# Substitutions in a nanobody modelled against FliW

The target was FliW, a flagellar assembly factor from Paenibacillus, and the sequence used may be one domain of it. The binding site combined short helices, strands and loops, with aromatic side chains lying near acidic ones.

Target sequence: MNVDSPVFLFDQGIPGFENLRQFIFLEIEGNIPMRLMKSLEDQHISLLVVSPFFIYPEYEWELSEPVKQELLIKTEADVEVWSIVTLPAEPSQATLNLLAPLVLNRNEKVGKQLILHDSTYSSRAPLIRA

Starting binder, a 116-residue nanobody: EVQLVESGGGLVQAGGSLRLFCAASGFTVSDFWMAWLRQAPGKRREWVALISQEGNTRYADSVKDRFTISRDNAKNTVSLQMNSLKPEDTAIYFCARIGPLKNRLWGQGTQVTVSS

Modelled complex:
Amino acid sequence: MNVDSPVFLFDQGIPGFENLRQFIFLEIEGNIPMRLMKSLEDQHISLLVVSPFFIYPEYEWELSEPVKQELLIKTEADVEVWSIVTLPAEPSQATLNLLAPLVLNRNEKVGKQLILHDSTYSSRAPLIRA
Amino acid sequence: EVQLVESGGGLVQAGGSLRLFCAASGFTVSDFWMAWLRQAPGKRREWVALISQEGNTRYADSVKDRFTISRDNAKNTVSLQMNSLKPEDTAIYFCARIGPLKNRLWGQGTQVTVSS
């Protein structure tokens, strides 16, 4: 576990945890690029996240100018995207939330969870594609 | 100005090997997910191989264990080693910079033709 992981500030928290603003993303060993998104403010809150491009390389959408300004995004190289994973009792039914990505500025260390209101992306996309 | 230029394509016998190269300028390849895609005549463009910023790789089932994507950060290039080539691998191969923004970058492509 990497104890030197940078702290990301979610100035408005995330939906369901609006009071939690400081998160670290801990590497998870394996063949899939996953992280454990841990709150520094509540040690009981951790979310499993995955890079959506690993499963859905076609995943793309528009990033609005207000969000770019909020996240201090100047170039595409600033942008890092994670999707929250849900692991049900049946592992083959694991899903990731493509409707509401976590968007980070990797350089400024800020982040936000967006909702892609006008997209057809699923909040429960299969992690294992048939 | 940002651009991707593919090279290394050609005519090869079935069972043979080729190595494709993608030279990037105007950006650093290790800052992005990079991909190889291909398009055969009359077919949709399909992804072939992916490499993440951290070096995680993923392959389409049709090329798994035969193709290897790699990155050379010093040369700012991405390459695709293609072994045990089949006639079905005949296509134009494209290098791409992948990301969520509708600002994806593609090269012009390089032709690979596998004869039986």
């Amino acid at each position: 576990m990497n104890v030197d992981s940078p702290v990301f500030l979610f100035d408005q928290g995330i939906p369901g945890f609006e009071n939690l603003r400081q998160f670290i993303f801990l590497e998870i060993e394996g063949n899939i690029p996953m992280r454990l998104m841990k709150s520094l403010e509540d040690q009981h809150i951790s979310l499993l996240v995955v890079s959506p491009f690993f499963i859905y390389p076609e995943y793309e959408w528009e990033l609005s100018e207000p969000v770019k300004q909020e996240l201090l995004i100047k170039t595409e190289a600033d942008v890092e995207v994670w999707s929250i994973v849900t692991l049900p009792a049946e592992p083959s039914q694991a899903t990731l939330n493509l409707l509401a990505p976590l968007v980070l500025n990797r350089n400024e260390k800020v982040g936000k969870q967006l909702i892609l209101h006008d997209s057809t992306y699923s909040s429960r996309a299969p992690l294992i594609r048939a | 100005e940002v651009q991707l230029v593919e090279s290394g394509g050609g005519l090869v016998q079935a069972g043979g090997s080729l190595r494709l190269f993608c030279a990037a300028s105007g950006f650093t390849v290790s800052d992005f997910w990079m991909a190889w895609l291909r398009q055969a005549p009359g077919k949709r463009r399909e992804w072939v191989a992916l490499i993440s910023q951290e070096g995680n790789t993923r392959y389409a089932d049709s090329v798994k264990d035969r193709f290897t994507i790699s990155r050379d950060n010093a040369k700012n290039t991405v390459s695709l080693q293609m072994n045990s080539l089949k006639p079905e691998d005949t296509a134009i191969y494209f290098c791409a910079r992948i990301g969520p923004l509708k600002n994806r970058l593609w090269g012009q492509g390089t032709q690979v033709t596998v004869s039986s």

All structures and outcomes here are computed predictions, untested by experiment. Numbering runs sequentially along each chain and follows no antibody scheme.

At the start, binder W33 in CDR1 and R58 in CDR2 lay against target F54, while CDR3 spread across target F53, P57 to L63, E76 and V81. A script chose the substitutions, and each design was built on and compared with the baseline, the best design up to that point.

## L50D and L101Q

Together, L50D and L101Q were predicted to leave the binder holding the target more tightly. In CDR2, L50 had packed on target P57, which the aspartate only grazed. In CDR3, position 101 moved from target L63 and E76 to target R106, a polar neighbour suited to glutamine.

The whole pose shifted. Binder F32 left target E76 and A77, W33 traded target P33 for I32, and framework residues L37 and W47 reached target E58 and R129, respectively. Neither substitution could be credited alone, and both entered the baseline.

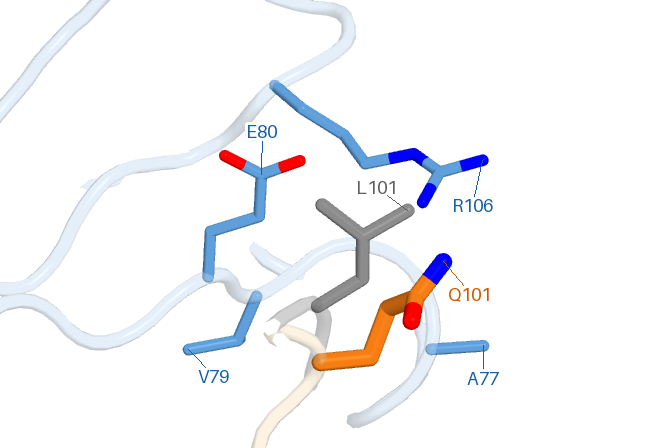
L101Q near target A77, V79, E80 and R106, with the old binder laid onto the new pose, the old side chain gray, the new orange and target residues blue. Dashes in these pictures mark polar contacts in a single prediction; the text goes by what most predictions agree on, which may be fewer bonds.

## N103I

Judged against the baseline, N103I improved predicted binding. In the shifted pose, this CDR3 asparagine had packed on target E76 and A77 without hydrogen bonding. Isoleucine kept the E76 contact, and binder R58 gained packing on target I55. A nonpolar side chain may suit this spot because it can cover the glutamate's carbon stem without burying an unpaired amide. N103I was carried forward.

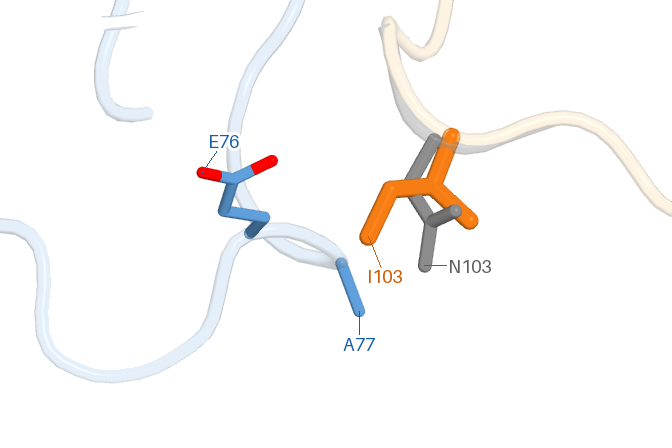
N103I beside target E76 and A77.

## G99N

G99N gave a binder modelled to be about as tight as the baseline. Like glycine, asparagine at this CDR3 position only brushed target S51, F53 and F54. Neighbouring binder P100 gained packing on target S51, to no evident benefit, and glycine stayed.

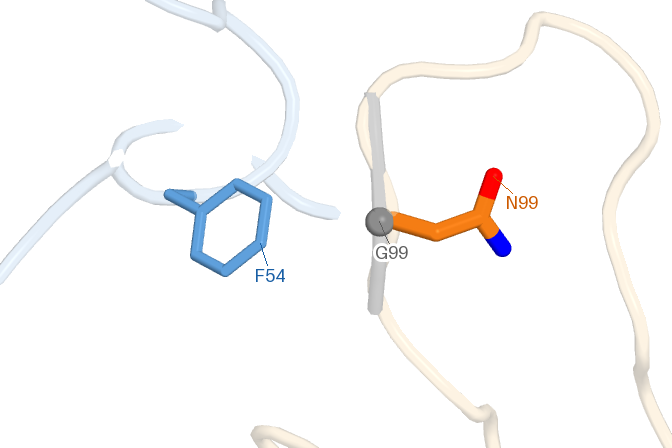
G99N near target F54.

## R104Y

With R104Y in place, predicted binding fell sharply. This CDR3 arginine had packed on target F53, hydrogen bonded to the backbone of target P57 and Y59, and formed a salt bridge with target E60. The variant could not be placed reliably on the target. Tyrosine lacks the positive charge and flexible reach that probably suited those backbone carbonyls, and it was dropped.

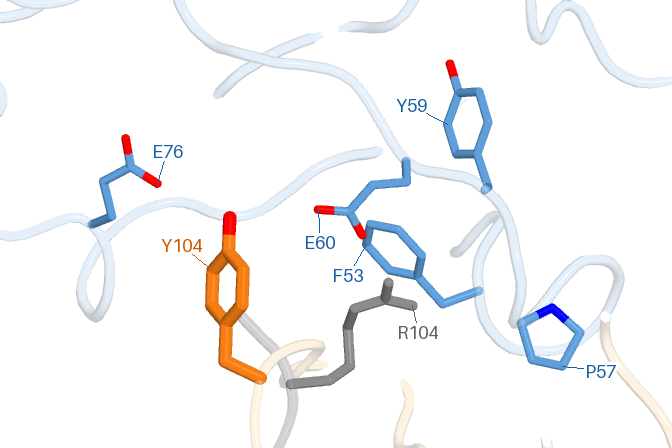
R104Y laid onto the earlier design's pose, among target F53, P57, Y59, E60 and E76.

## D50E and R58Q

For D50E with R58Q, the computed verdict was strongly unfavorable. Glutamate at 50 only skimmed target F54 and P57. Binder R58 had hydrogen bonded to the backbone of target F54 and I55 and packed on I55, whereas glutamine made no lasting contact. Removing a positive charge near target R129 evidently did not compensate. The lost backbone bonds were a plausible cause, though D50E may have contributed, and neither was kept.

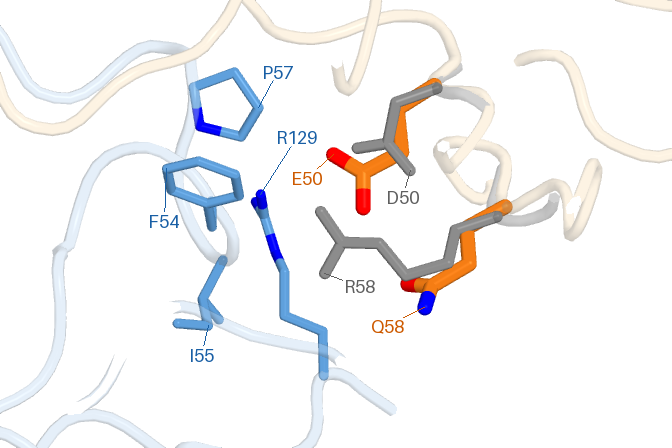
R58Q and D50E near target F54, I55, P57 and R129.

## I103Y

I103Y was predicted to leave the binder holding about as tightly as before. Tyrosine packed on target E76 just as isoleucine had, suggesting that either hydrophobic surface would serve. Isoleucine remained.

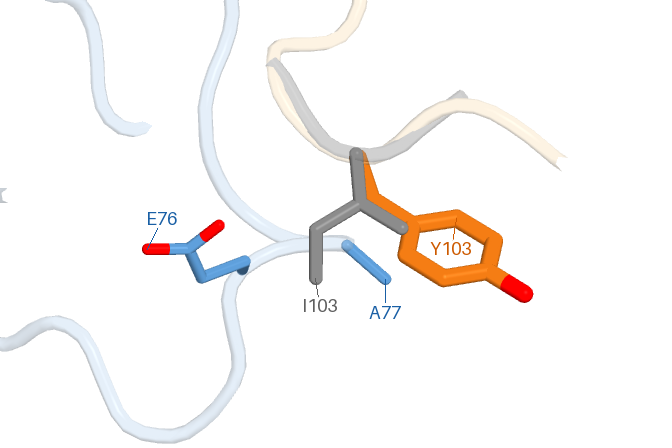
I103Y beside target E76 and A77.

## E54P

Against the baseline, E54P made no real difference to modelled binding. This CDR2 glutamate had only grazed target N31, so little was lost when proline made no persistent contact. Binder I98 picked up target P57, but the baseline stood.

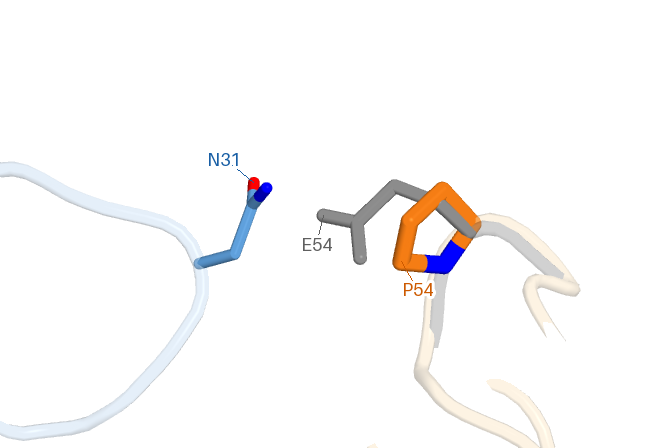
E54P near target N31.

## G99T

G99T produced a binder predicted to be tighter than the baseline. Threonine still only brushed target S51, F53 and F54, so its own contacts did not explain the gain. Nearby, binder P100 gained packing on target P33 and S51, and binder Q101 on target R106. Threonine's branch close to the backbone may have steadied CDR3 in a way that glycine and asparagine did not. G99T joined the baseline.

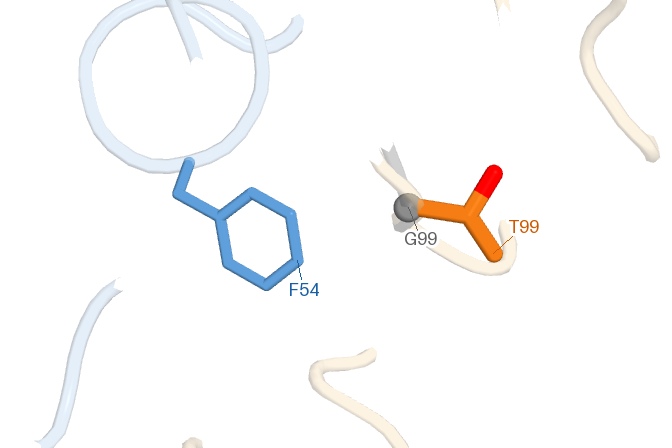
G99T near target F54.

## W33Q and Q101G

With W33Q and Q101G in place, expected binding fell. Binder W33 had packed on target I32 and F54, and glutamine kept only F54, adding a hydrogen bond to its backbone. Binder Q101 had bonded to the backbone of target A77 and packed on target R106, while glycine instead used its backbone to bond to target S51 and V81.

CDR3 appeared to have slipped. Binder P100 lost its backbone bond to target V81 and its packing on target S51 and W82, and binder K102 came near the like charge of target R106. Either the rearrangement or the missing tryptophan ring could have been costly, and the pair was discarded.

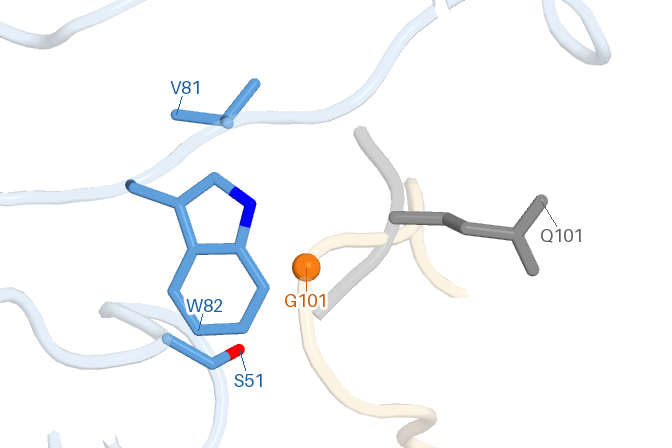
Q101G near target S51, V81 and W82, with the old binder laid onto the new pose.

## A35S

For A35S, the predicted effect on binding was neutral. Serine at this CDR1 position packed on target P57, which alanine had scarcely reached. Binder P100 gained target E80, while binder W47 lost target E58. These small exchanges may have cancelled, and alanine stayed.

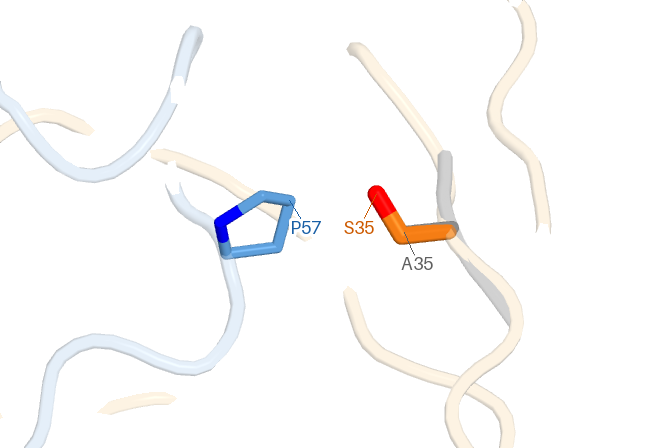
A35S beside target P57.

## R58Y and R104E

R58Y with R104E was predicted to leave the binder holding far less tightly. No reliable pose emerged. Both arginines had bonded to the target backbone, R58 at F54 and I55 and R104 at P57 and Y59. Glutamate cannot donate such bonds and would probably be repelled by nearby target E60. The damage could not be apportioned, and both arginines were retained.

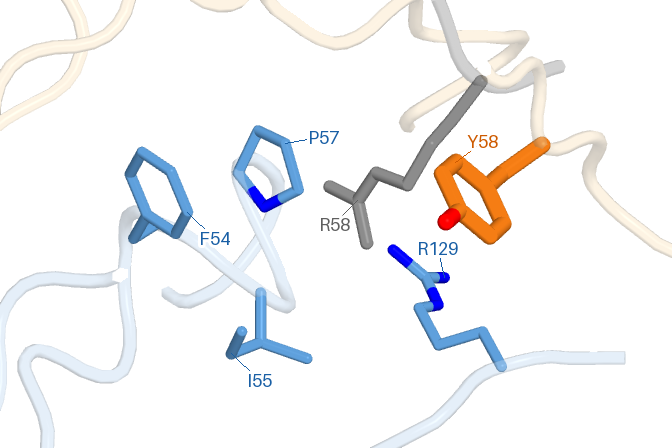
R58Y near target F54, I55, P57 and R129.

## D50Y

Compared with the baseline, D50Y greatly diminished modelled binding. Despite its size, tyrosine made only glancing contact with target F54 and P57. Binder P100 gained target E80, but binder R58 lost its bonds to the backbone of target F54 and I55. The ring probably disturbed the arginine's placement, a reminder that a residue with little contact can still affect its neighbours. Aspartate stayed.

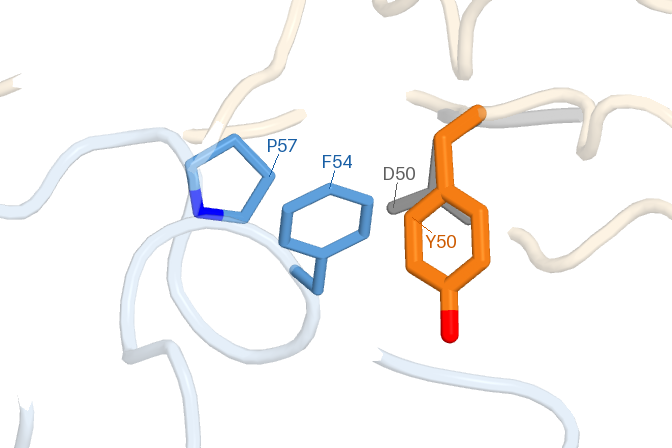
D50Y near target F54 and P57.

## Q53D and I103Y

Q53D with I103Y gave a binder computed to be about as tight as the baseline. Position 53 in CDR2 had no sustained target contact with either side chain. Tyrosine at 103 kept target E76 and exchanged A77 for V79, while binder Q101 lost target R106. The result echoed I103Y alone, and neither substitution was adopted.

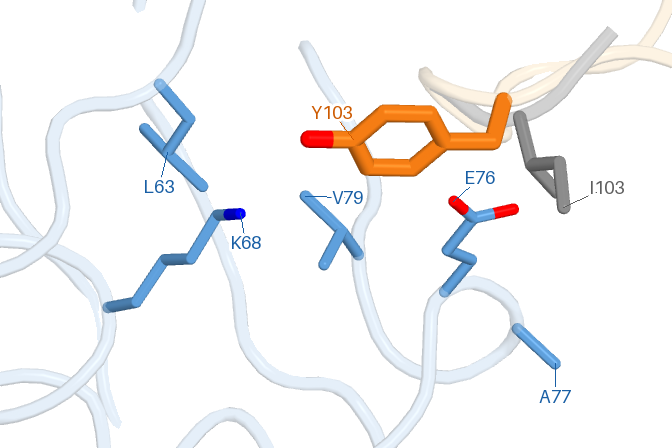
I103Y among target L63, K68, E76, A77 and V79.

## E54R and R104K

With E54R and R104K in place, predicted binding stayed level. Arginine at 54 hydrogen bonded to target N31, which glutamate had only grazed. Lysine at 104 kept the packing on target F53 and the backbone bond to target Y59, but lost the bond to target P57. A long, positive side chain seemed to preserve much of arginine's role, although E54R could have masked a cost. The baseline was unchanged.

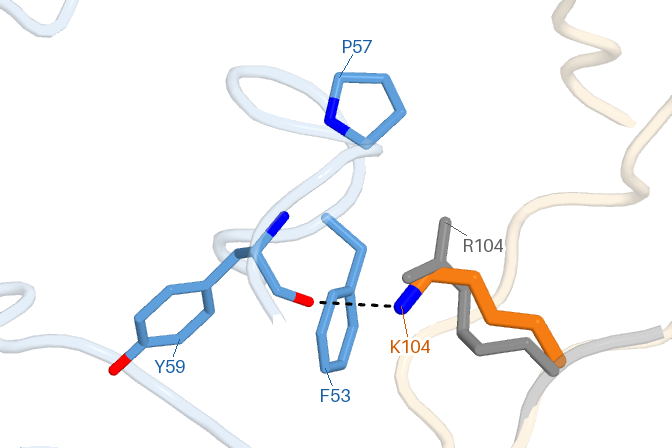
R104K beside target F53, P57 and Y59.

## R58M and P100L

For R58M with P100L, the modelled verdict was very unfavorable. Methionine cannot make arginine's bonds to the target backbone, and it merely brushed target R129. Leucine at 100 kept proline's backbone bond to target V81 and its packing on target P33 and W82, but exchanged S51 and F54 for E80. Target F53 also passed from binder R104 to K102. Both substitutions gave up contact with target F54, so either could have mattered, and neither was kept.

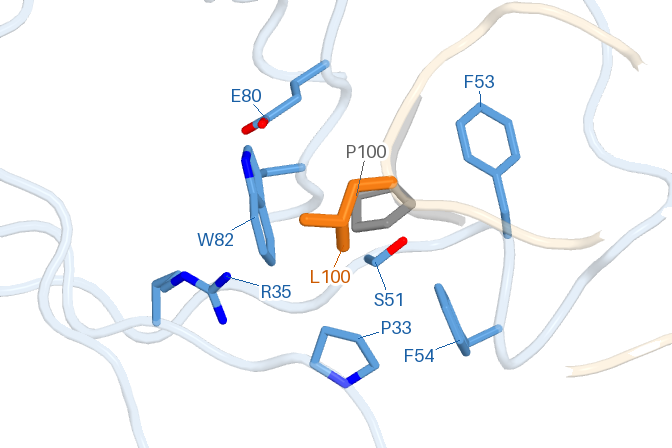
P100L among target P33, R35, S51, F53, F54, E80 and W82.

## R58F and P100Q

R58F with P100Q was predicted to leave the binder gripping far more loosely. Phenylalanine found no lasting contact in place of arginine's backbone bonds. Glutamine at 100 kept the backbone bond to target V81 and packed on target E80 and W82, but lost P33, S51 and F54. Binder Q101 also left target R106. Proline's compact, rigid ring may fit this hollow better than longer side chains, though its effect was not separated from that of R58. The pair was set aside.

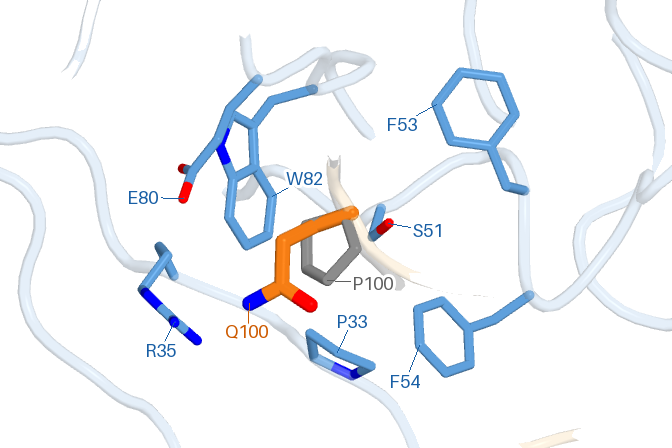
P100Q among target P33, R35, S51, F53, F54, E80 and W82.

## K102S

Judged against the baseline, K102S severely reduced expected binding. This CDR3 lysine had packed on target W61, L63, V79 and V81 and hydrogen bonded to the W61 backbone. Serine retained only the packing and backbone pairing with target V79. It was probably too short both to cover the hydrophobic patch and to reach the carbonyl beyond, so lysine stayed.

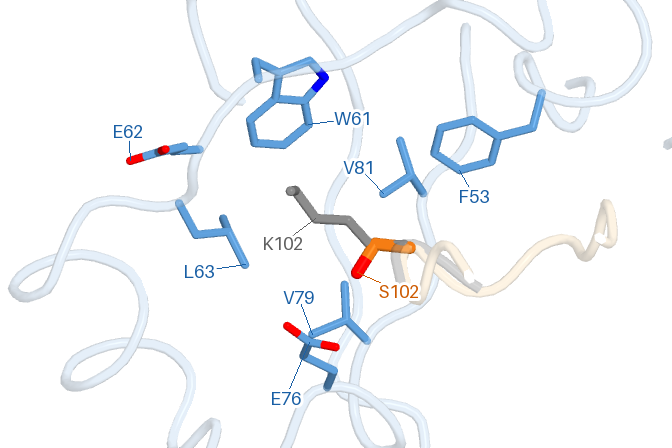
K102S among target F53, W61, E62, L63, E76, V79 and V81.

## The final design

The best design carried L50D, G99T, L101Q and N103I. It was predicted to bind far better than the start, with a confidently modelled interface.

Final sequence: EVQLVESGGGLVQAGGSLRLFCAASGFTVSDFWMAWLRQAPGKRREWVADISQEGNTRYADSVKDRFTISRDNAKNTVSLQMNSLKPEDTAIYFCARITPQKIRLWGQGTQVTVSS

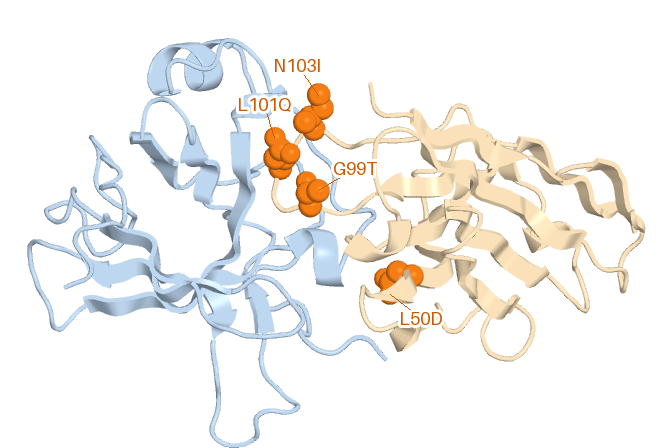
The whole final complex, with the target pale blue, the binder pale orange and side chains that differ from the start as orange spheres.

## What FliW wants from a binder

The predictions favor long, positive side chains that reach the target's backbone: binder R58 at target F54 and I55, K102 at target W61, and R104 at target P57 and Y59. Their carbon stems also pack on hydrophobic residues. Lysine may serve at 104, and the case for R58 is less direct because it was never replaced alone.

They also favor a CDR3 that pairs its backbone with the target strand at V79 and V81. That arrangement had threonine at 99, proline at 100 against target F54 and W82, glutamine at 101 near target R106, and isoleucine or tyrosine at 103 against target E76. Binder W33 and I98 supplied hydrophobic packing around target F54, with framework L37 and W47 covering target P57 and E58. Binder positions 35, 53 and 54 tolerated the substitutions tried.

The predictions argue against a bulky ring at 50, a short side chain at 102, an aromatic or acidic residue at 104, and changes that pull R58 or P100 away from the target backbone.